# Designing a minibinder for an Acidobacteriota cytochrome c domain-containing protein

The target is a cytochrome c domain-containing protein from an Acidobacteriota bacterium.

Target sequence: MRATSVSLLFLLFASASMAQPPETSERPHANLARVMQAIMFPNSNIIFNVQGQDPAAPKPVYEPGSSAFSWVDWGAGIYTGWEVVENAGIALEEGIDLITKPGRLCTNGRPVPLEQPDFVLGIQRLRAVARAVQEAAREQSQEKVIDITNQLAEACYGCHQVHRIAPRGEANRCVP

Starting binder sequence: QSEDDRRFENILARFRFLRMFNRGPDADEFLKLLSDEEIQAEVREEMPPFFDRYKKGEITHEELFDKFAELFYRAFRGR

Folding the sequences together gives this model.
Amino acid sequence: MRATSVSLLFLLFASASMAQPPETSERPHANLARVMQAIMFPNSNIIFNVQGQDPAAPKPVYEPGSSAFSWVDWGAGIYTGWEVVENAGIALEEGIDLITKPGRLCTNGRPVPLEQPDFVLGIQRLRAVARAVQEAAREQSQEKVIDITNQLAEACYGCHQVHRIAPRGEANRCVP
Amino acid sequence: QSEDDRRFENILARFRFLRMFNRGPDADEFLKLLSDEEIQAEVREEMPPFFDRYKKGEITHEELFDKFAELFYRAFRGR
Repeated sequence: MRATSVSLLFLLFASASMAQPPETSERPHANLARVMQAIMFPNSNIIFNVQGQDPAAPKPVYEPGSSAFSWVDWGAGIYTGWEVVENAGIALEEGIDLITKPGRLCTNGRPVPLEQPDFVLGIQRLRAVARAVQEAAREQSQEKVIDITNQLAEACYGCHQVHRIAPRGEANRCVP
Repeated sequence: QSEDDRRFENILARFRFLRMFNRGPDADEFLKLLSDEEIQAEVREEMPPFFDRYKKGEITHEELFDKFAELFYRAFRGR
């Protein structure tokens, strides 16, 4: 006991310094499905609304019960309609960094399959679509945005097909 | 490709997107149904009157979309 008093103090100090836990704040706090719901869903809805709404059109006069909700019109109360569409494209492109953040988990607790070829391809297609939306919005081309909505749906579905609907083995499965 | 065919494909793309956020035991099976060519043809056969009303301004794009969605759900329940 006497010989360990000084040694115990140094060992306790060194042990405390060496035993620092990994930073839990470095891991994503939400699963992939929540990122899809929180970021990808509302911004994609803005883009799909262009199928039925010209972003440059004057906003309709709202009367209770007289019109359906439009994400474009909602955002155009703050920004111009074409800024809303361009911002949605920006959000999809930046949202890729959230989707691909290391350590993000699927709903089933498995890692997001970041290295699987079909996942990588889906991300590349989504990035291309997001950039195409931004360019079409800067051109104020409703026709181009409408055509891009097909590509957006295909990018989303392609990834969901191989990782959710019909995964080929456990390494690809991202749902329960 | 006709204007109606393009509109059908655009609306189908939106509907497939929205169904990716469905939950429940049948959600994935329903999402597979959206790629079934026979079901798509069945829905496409019924859409022209609603496309005509939309082009005339008698219904909104959201009302057109809601009718499209109703027809797919009907086809799903019929399986």

Every structure and binding outcome here comes from computed models of the complex, not from measurement.

## A13→I, F21→L and Y54→F

What happens when the starting binder, the first baseline, takes A13→I and F21→L in helix 1 and Y54→F in helix 3?

Result: A large predicted loss. In the baseline, A13 rests against target N150, F21 lies against target M36 and F41, and Y54 has no consistent partner. The new design cannot be placed reliably on the target, and no single replacement can be blamed.

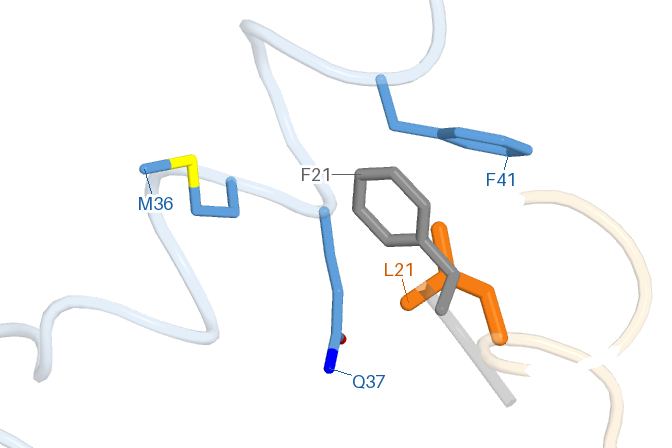
F21→L beside target M36, Q37 and F41, with the old side chain gray, the new one orange and target residues blue. Dashes in these pictures mark polar contacts in a single prediction; the text counts only contacts that most of the models share.

## N10→K

How does lysine fare in place of the binder's N10, in helix 1?

Result: The design is predicted to bind far worse. K10 keeps the backbone hydrogen bond to target Q51 and the contact with I146, and adds a salt bridge to D147. However, it gives up asparagine's packing against Q51 and hydrogen bond to target N150. Binder R6 also loses target E143, and binder A13 loses N150. The long, charged side chain may disturb more than its salt bridge repays.

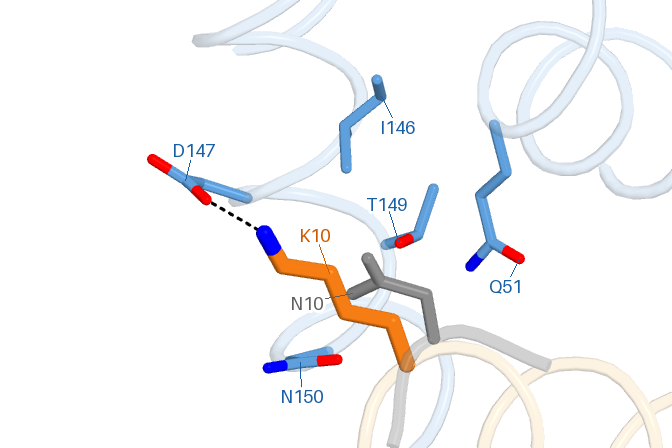
N10→K among target Q51, I146, D147 and N150.

## R6→K, N10→H and S35→H

What follows from R6→K and N10→H in helix 1, together with S35→H in helix 2?

Result: This design is a better predicted binder and becomes the baseline. H10 stays with target Q51 and I146 and hydrogen-bonds to D147 instead of N150. H35 settles against target Y157, which serine only grazed, while binder R16 and L31 lose their contacts with that ring. K6 drops arginine's salt bridges to target E143 and D147, so these appear dispensable. Either histidine could contribute, but their effects are not separated.

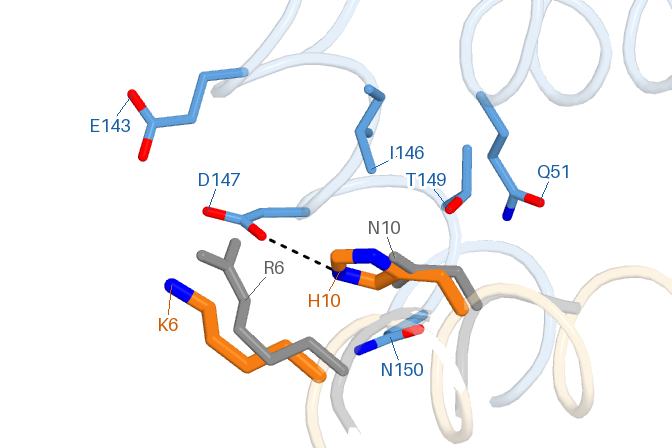
N10→H and R6→K near target Q51, E143, I146 and D147.

## R14→Y, K32→L and A75→K

What is the effect of combining R14→Y in helix 1, K32→L in helix 2 and A75→K in helix 4?

Result: Predicted binding is about the same, and the baseline stays. Y14 keeps the contact with target F48 and adds hydrogen bonds to N45 and N49, while binder F17 loses touch with N45. L32 meets target I165 as lysine did, and position 75 has no lasting contact either way. Extra hydrogen bonds need not bring a net gain, perhaps because polar groups must give up water to form them.

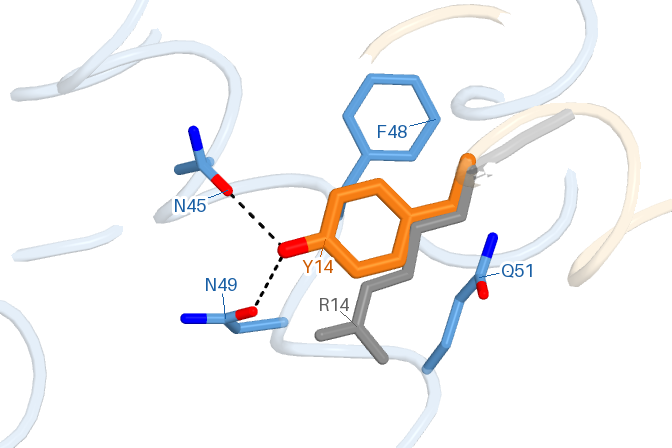
R14→Y beside target N45, F48 and N49.

## R23→D

Does reversing a charge in the loop after the binder's helix 1 matter?

Result: The modelled interaction is essentially unchanged, and R23→D is not kept. Arginine only brushes target Q37, and aspartate only brushes target R164. Despite the opposite charges, no steady salt bridge forms with R164.

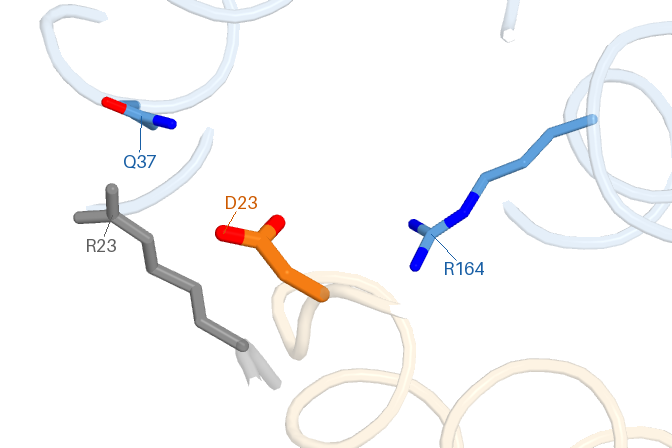
R23→D with target Q37 and R164.

## H10→E, F17→L and L31→V

How does the binder respond to H10→E and F17→L in helix 1, plus L31→V in helix 2?

Result: It is a much poorer predicted binder. In the baseline, H10 hydrogen-bonds to target D147, F17 nestles among target F41, S44, N45 and F48, and L31 touches target I165. No dependable arrangement emerges for the new complex. Glutamate might repel D147, and the smaller hydrophobic residues might leave gaps, but these causes cannot be told apart.

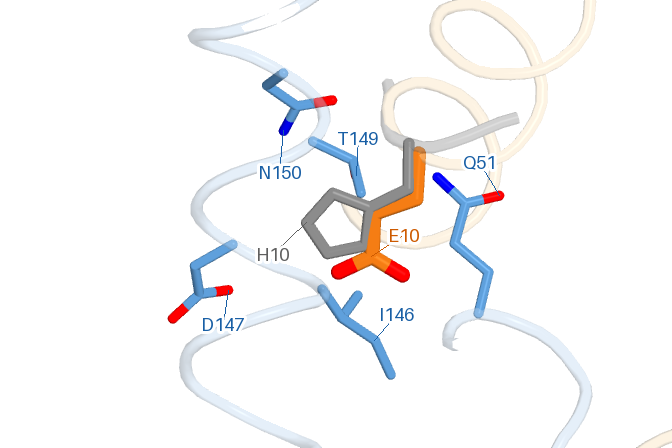
H10→E near target Q51, I146 and D147.

## E9→D

What does shortening an acidic side chain in helix 1 do?

Result: E9→D makes little predicted difference, so the baseline stands. Both residues carry the same charge and merely skim target N150, which suggests that this position contributes little.

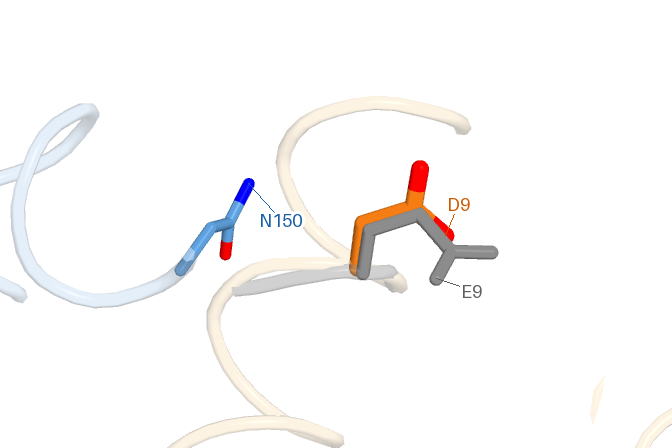
E9→D next to target N150.

## A13→F

What happens when the binder's A13, in helix 1, becomes phenylalanine?

Result: The modelled interaction gets much weaker. Alanine's methyl group sits close to target N150, and with phenylalanine the binder finds no convincing placement. There is probably too little room for a ring. Crowding would also fit the earlier design containing A13→I, although that one carried other replacements.

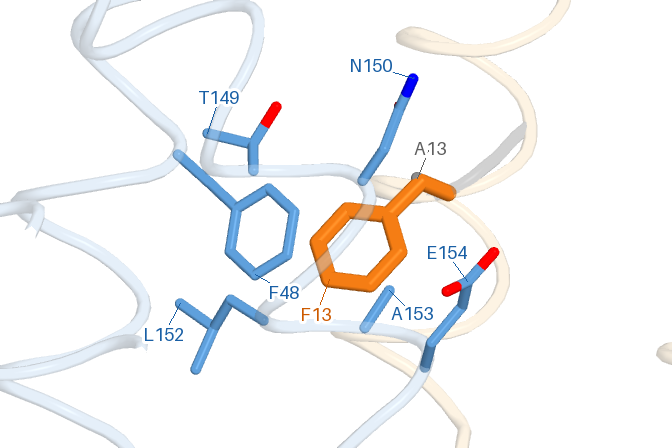
A13→F laid onto the baseline's pose, near target F48, T149, N150 and A153.

## H61→F

How does exchanging one ring for another in the binder's helix 4 play out?

Result: Predicted binding holds level, and H61→F is not adopted. Phenylalanine lies against target Q51 and G52 just as histidine does, and binder L31 regains target Y157. Histidine's ring nitrogens therefore seem unnecessary here.

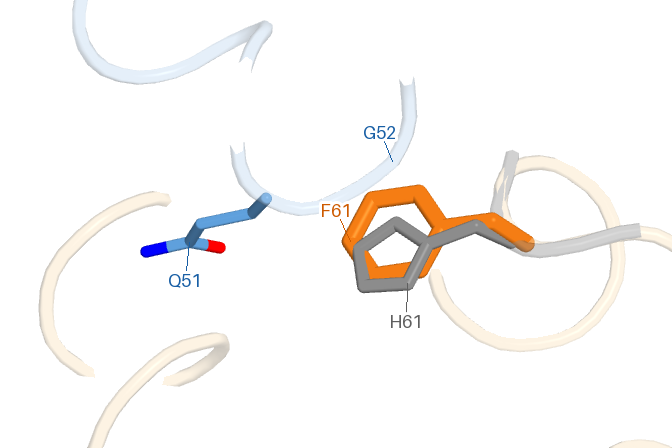
H61→F against target Q51 and G52.

## F17→I

What comes of putting isoleucine at the binder's position 17, in helix 1?

Result: The predicted loss is large. Phenylalanine touches target F41, S44, N45 and F48. Isoleucine retains only F48 of these and meets target A153 and C156 instead, while binder F21 picks up target M40. Being hydrophobic is apparently not enough: a short, branched side chain cannot cover the same surface as a flat ring.

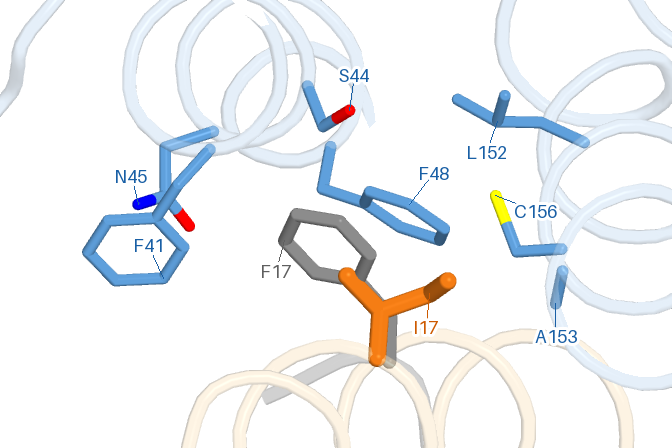
F17→I among target F41, S44, N45, F48, A153 and C156.

## H61→S

How does serine compare with histidine at position 61 in helix 4?

Result: The design is predicted to bind worse. S61 still touches target G52 but no longer reaches Q51, and binder K32 loses target I165. Since phenylalanine is tolerated here, the position seems to need a side chain broad enough to span Q51 and G52.

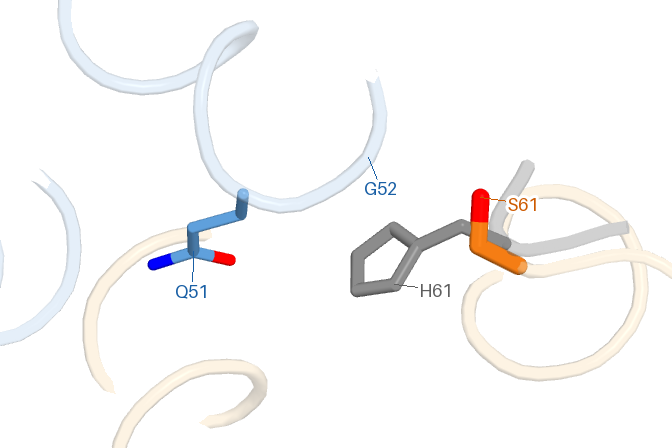
H61→S beside target Q51 and G52.

## M20→S

What if the binder's M20, near the end of helix 1, becomes serine?

Result: The modelled interaction weakens. The backbone hydrogen bond to target R164 survives, but methionine's packing against target C156, Y157 and H160 disappears. Serine is likely too short and polar to fill the space between those side chains.

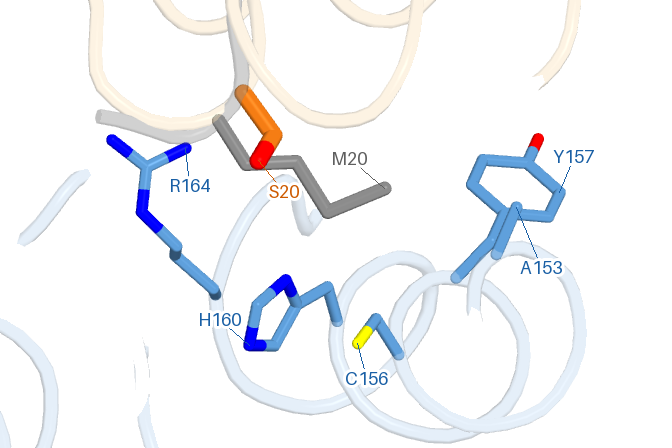
M20→S near target C156, Y157, H160 and R164.

## R19→T

What does threonine do in place of R19 in the binder's helix 1?

Result: A predicted gain, and this design becomes the baseline. Neither residue makes a lasting contact with the target. Elsewhere, binder D28 gains packing against target I165 and binder L31 against target Y157, while binder K32 loses I165. Helix 2 may sit a little differently, but the contacts offer no direct explanation.

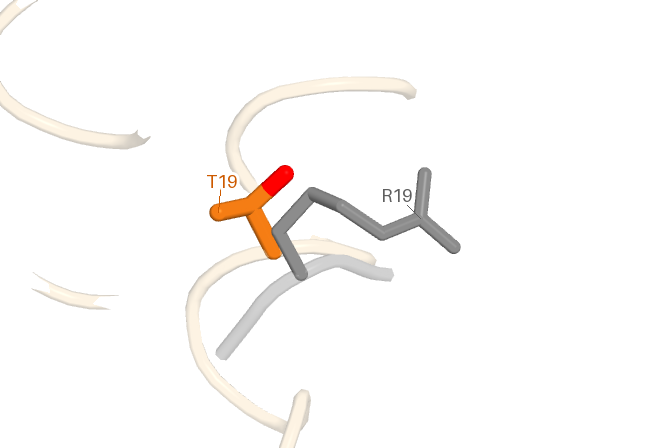
R19→T, with no target residue close enough to be drawn.

## F17→V, F21→I and H35→Y

How do F17→V and F21→I in helix 1 work alongside H35→Y in helix 2?

Result: The design is a poorer predicted binder. Like isoleucine before it, V17 touches target F48, A153 and C156 and leaves F41, S44 and N45. I21 keeps target F41 but trades M36 for Q37, which loses its hydrogen bond from binder R23. Y35 stays on target Y157. The missing ring at position 17 is a plausible cause, though it is not isolated, and the contacts do not explain why the loss is milder than with F17→I.

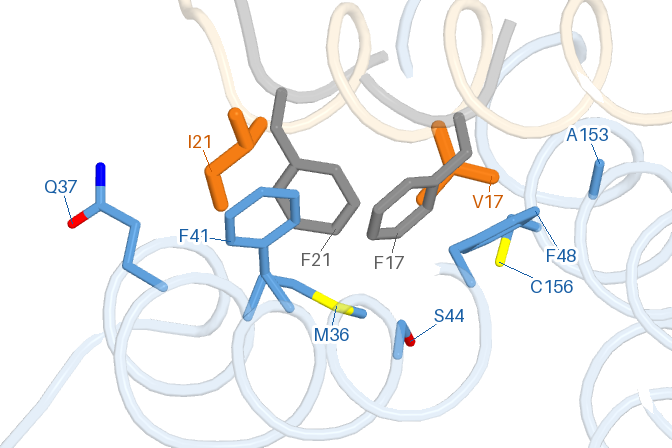
F17→V and F21→I near target M36, Q37, F41 and F48.

## E9→Q, F17→L and M20→I

What happens with E9→Q, F17→L and M20→I, all in helix 1?

Result: Predicted binding is far worse. Q9 remains at the fringe of target N150, and I20 keeps all of methionine's partners. L17 holds target S44 and F48 and adds C156, but loses F41 and N45. New contacts elsewhere, including a hydrogen bond from binder R14 to target N49, do not compensate. Suspicion again falls on position 17, although the other replacements may share responsibility.

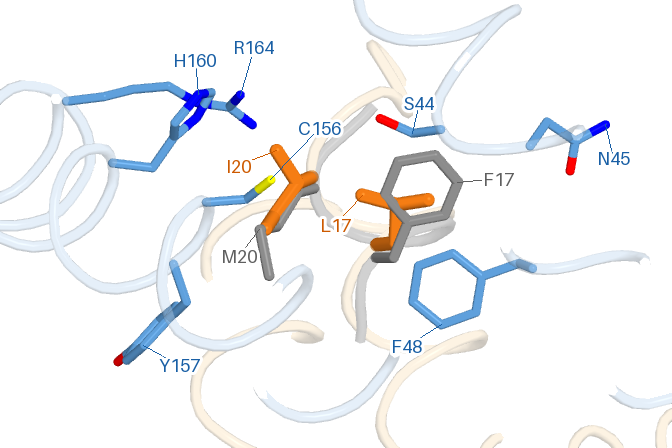
M20→I and F17→L near target S44, F48, C156, Y157 and H160.

## H10→L

How does a nonpolar side chain fare at position 10 in helix 1?

Result: H10→L brings a predicted loss. Leucine preserves the backbone hydrogen bond to target Q51 and the contact with I146, but loses the packing against Q51 and cannot hydrogen-bond to D147. Binder R7 gains a bond to Q51's backbone, while binder R23 and D28 lose target Q37 and I165, respectively. Taken with the lysine and glutamate designs, this suggests a preference for a polar, largely uncharged side chain.

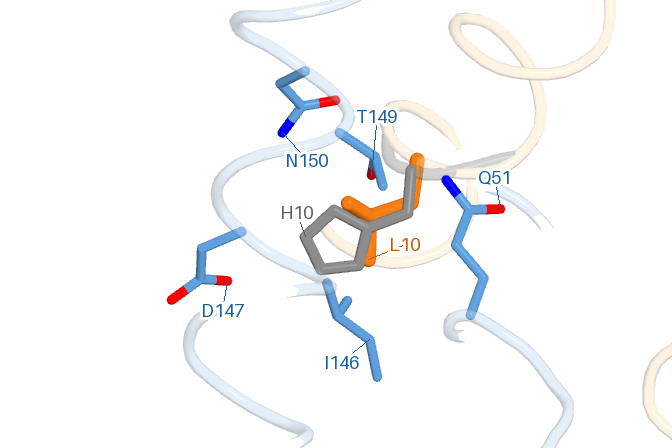
H10→L among target Q51, I146 and D147.

## F17→R, M20→R and D28→S

What is the outcome of F17→R and M20→R in helix 1 with D28→S in helix 2?

Result: The modelled interaction becomes far weaker. The complex has no trustworthy arrangement, so only the old contacts offer clues. Charged arginines replace the hydrophobic residues that lay against target F41, F48 and Y157, and serine cannot make D28's salt bridge to target R164. Any of these changes could be costly.

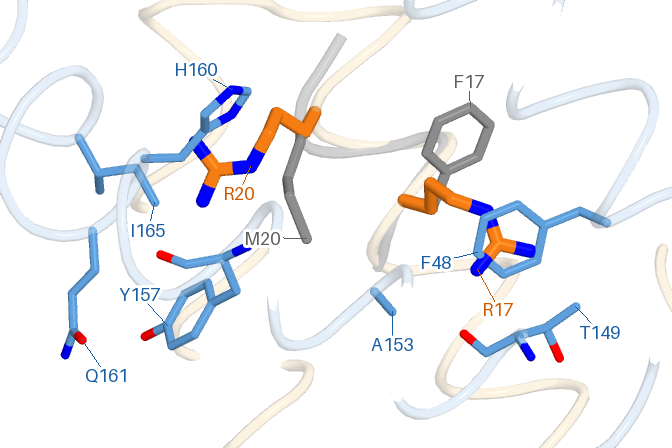
F17→R and M20→R laid onto the baseline's pose, near target F48, A153, Y157 and H160.

## R14→E

Does the sign of the charge at position 14 in helix 1 make a difference?

Result: With R14→E, the design is predicted to bind worse. Both side chains lie against target F48, so the contacts do not explain the loss. One possibility is that an aromatic face suits arginine, or the tyrosine tried earlier, better than a negative carboxylate.

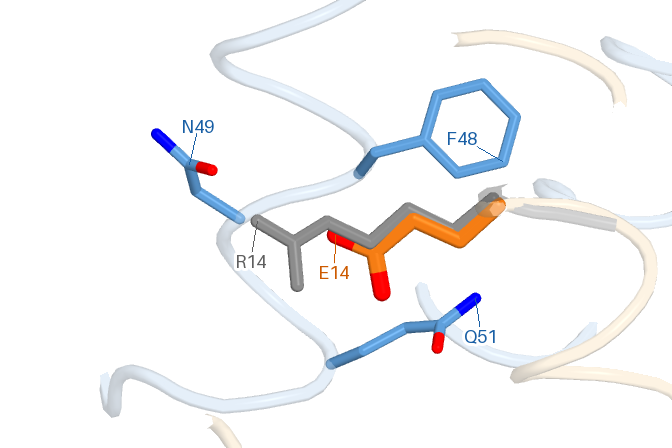
R14→E beside target F48, N49 and Q51.

## The final design: R6→K, N10→H, R19→T and S35→H

The best design overall carries these four replacements and is a better predicted binder than the start, with a confidently modelled interface.

Final sequence: QSEDDKRFEHILARFRFLTMFNRGPDADEFLKLLHDEEIQAEVREEMPPFFDRYKKGEITHEELFDKFAELFYRAFRGR

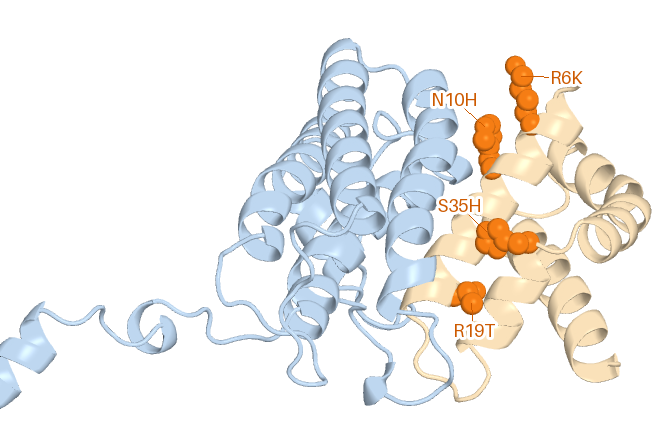
The whole final complex, with the target pale blue, the binder pale orange and side chains that differ from the start as orange spheres.

## What this target wants from a binder

The predictions favor a hydrophobic face on the binder's helix 1. Its clearest need is phenylalanine at position 17, against target F41, S44, N45 and F48: every design that replaces it is predicted to bind worse. Position 20 suits a long nonpolar side chain such as methionine, against target C156, Y157 and H160. Binder L18 and F21 extend this face over target F41, though neither is tested alone.

Around that core, the models favor histidine at binder position 10, hydrogen-bonded to target D147, a small residue at 13, and a ring at 61 over target Q51 and G52. Binder D26 and D28 pair with target R168 and R164, and binder L31 and H35 cover target Y157, but their individual worth is unknown. Threonine is preferred to arginine at binder position 19, apparently for indirect reasons.

The predictions argue against bulk at binder position 13, aliphatic or charged residues at 17, serine at 20 or 61, lysine or leucine at 10, and glutamate at 14. They favor preserving the close fit of the core over simply adding salt bridges or hydrogen bonds.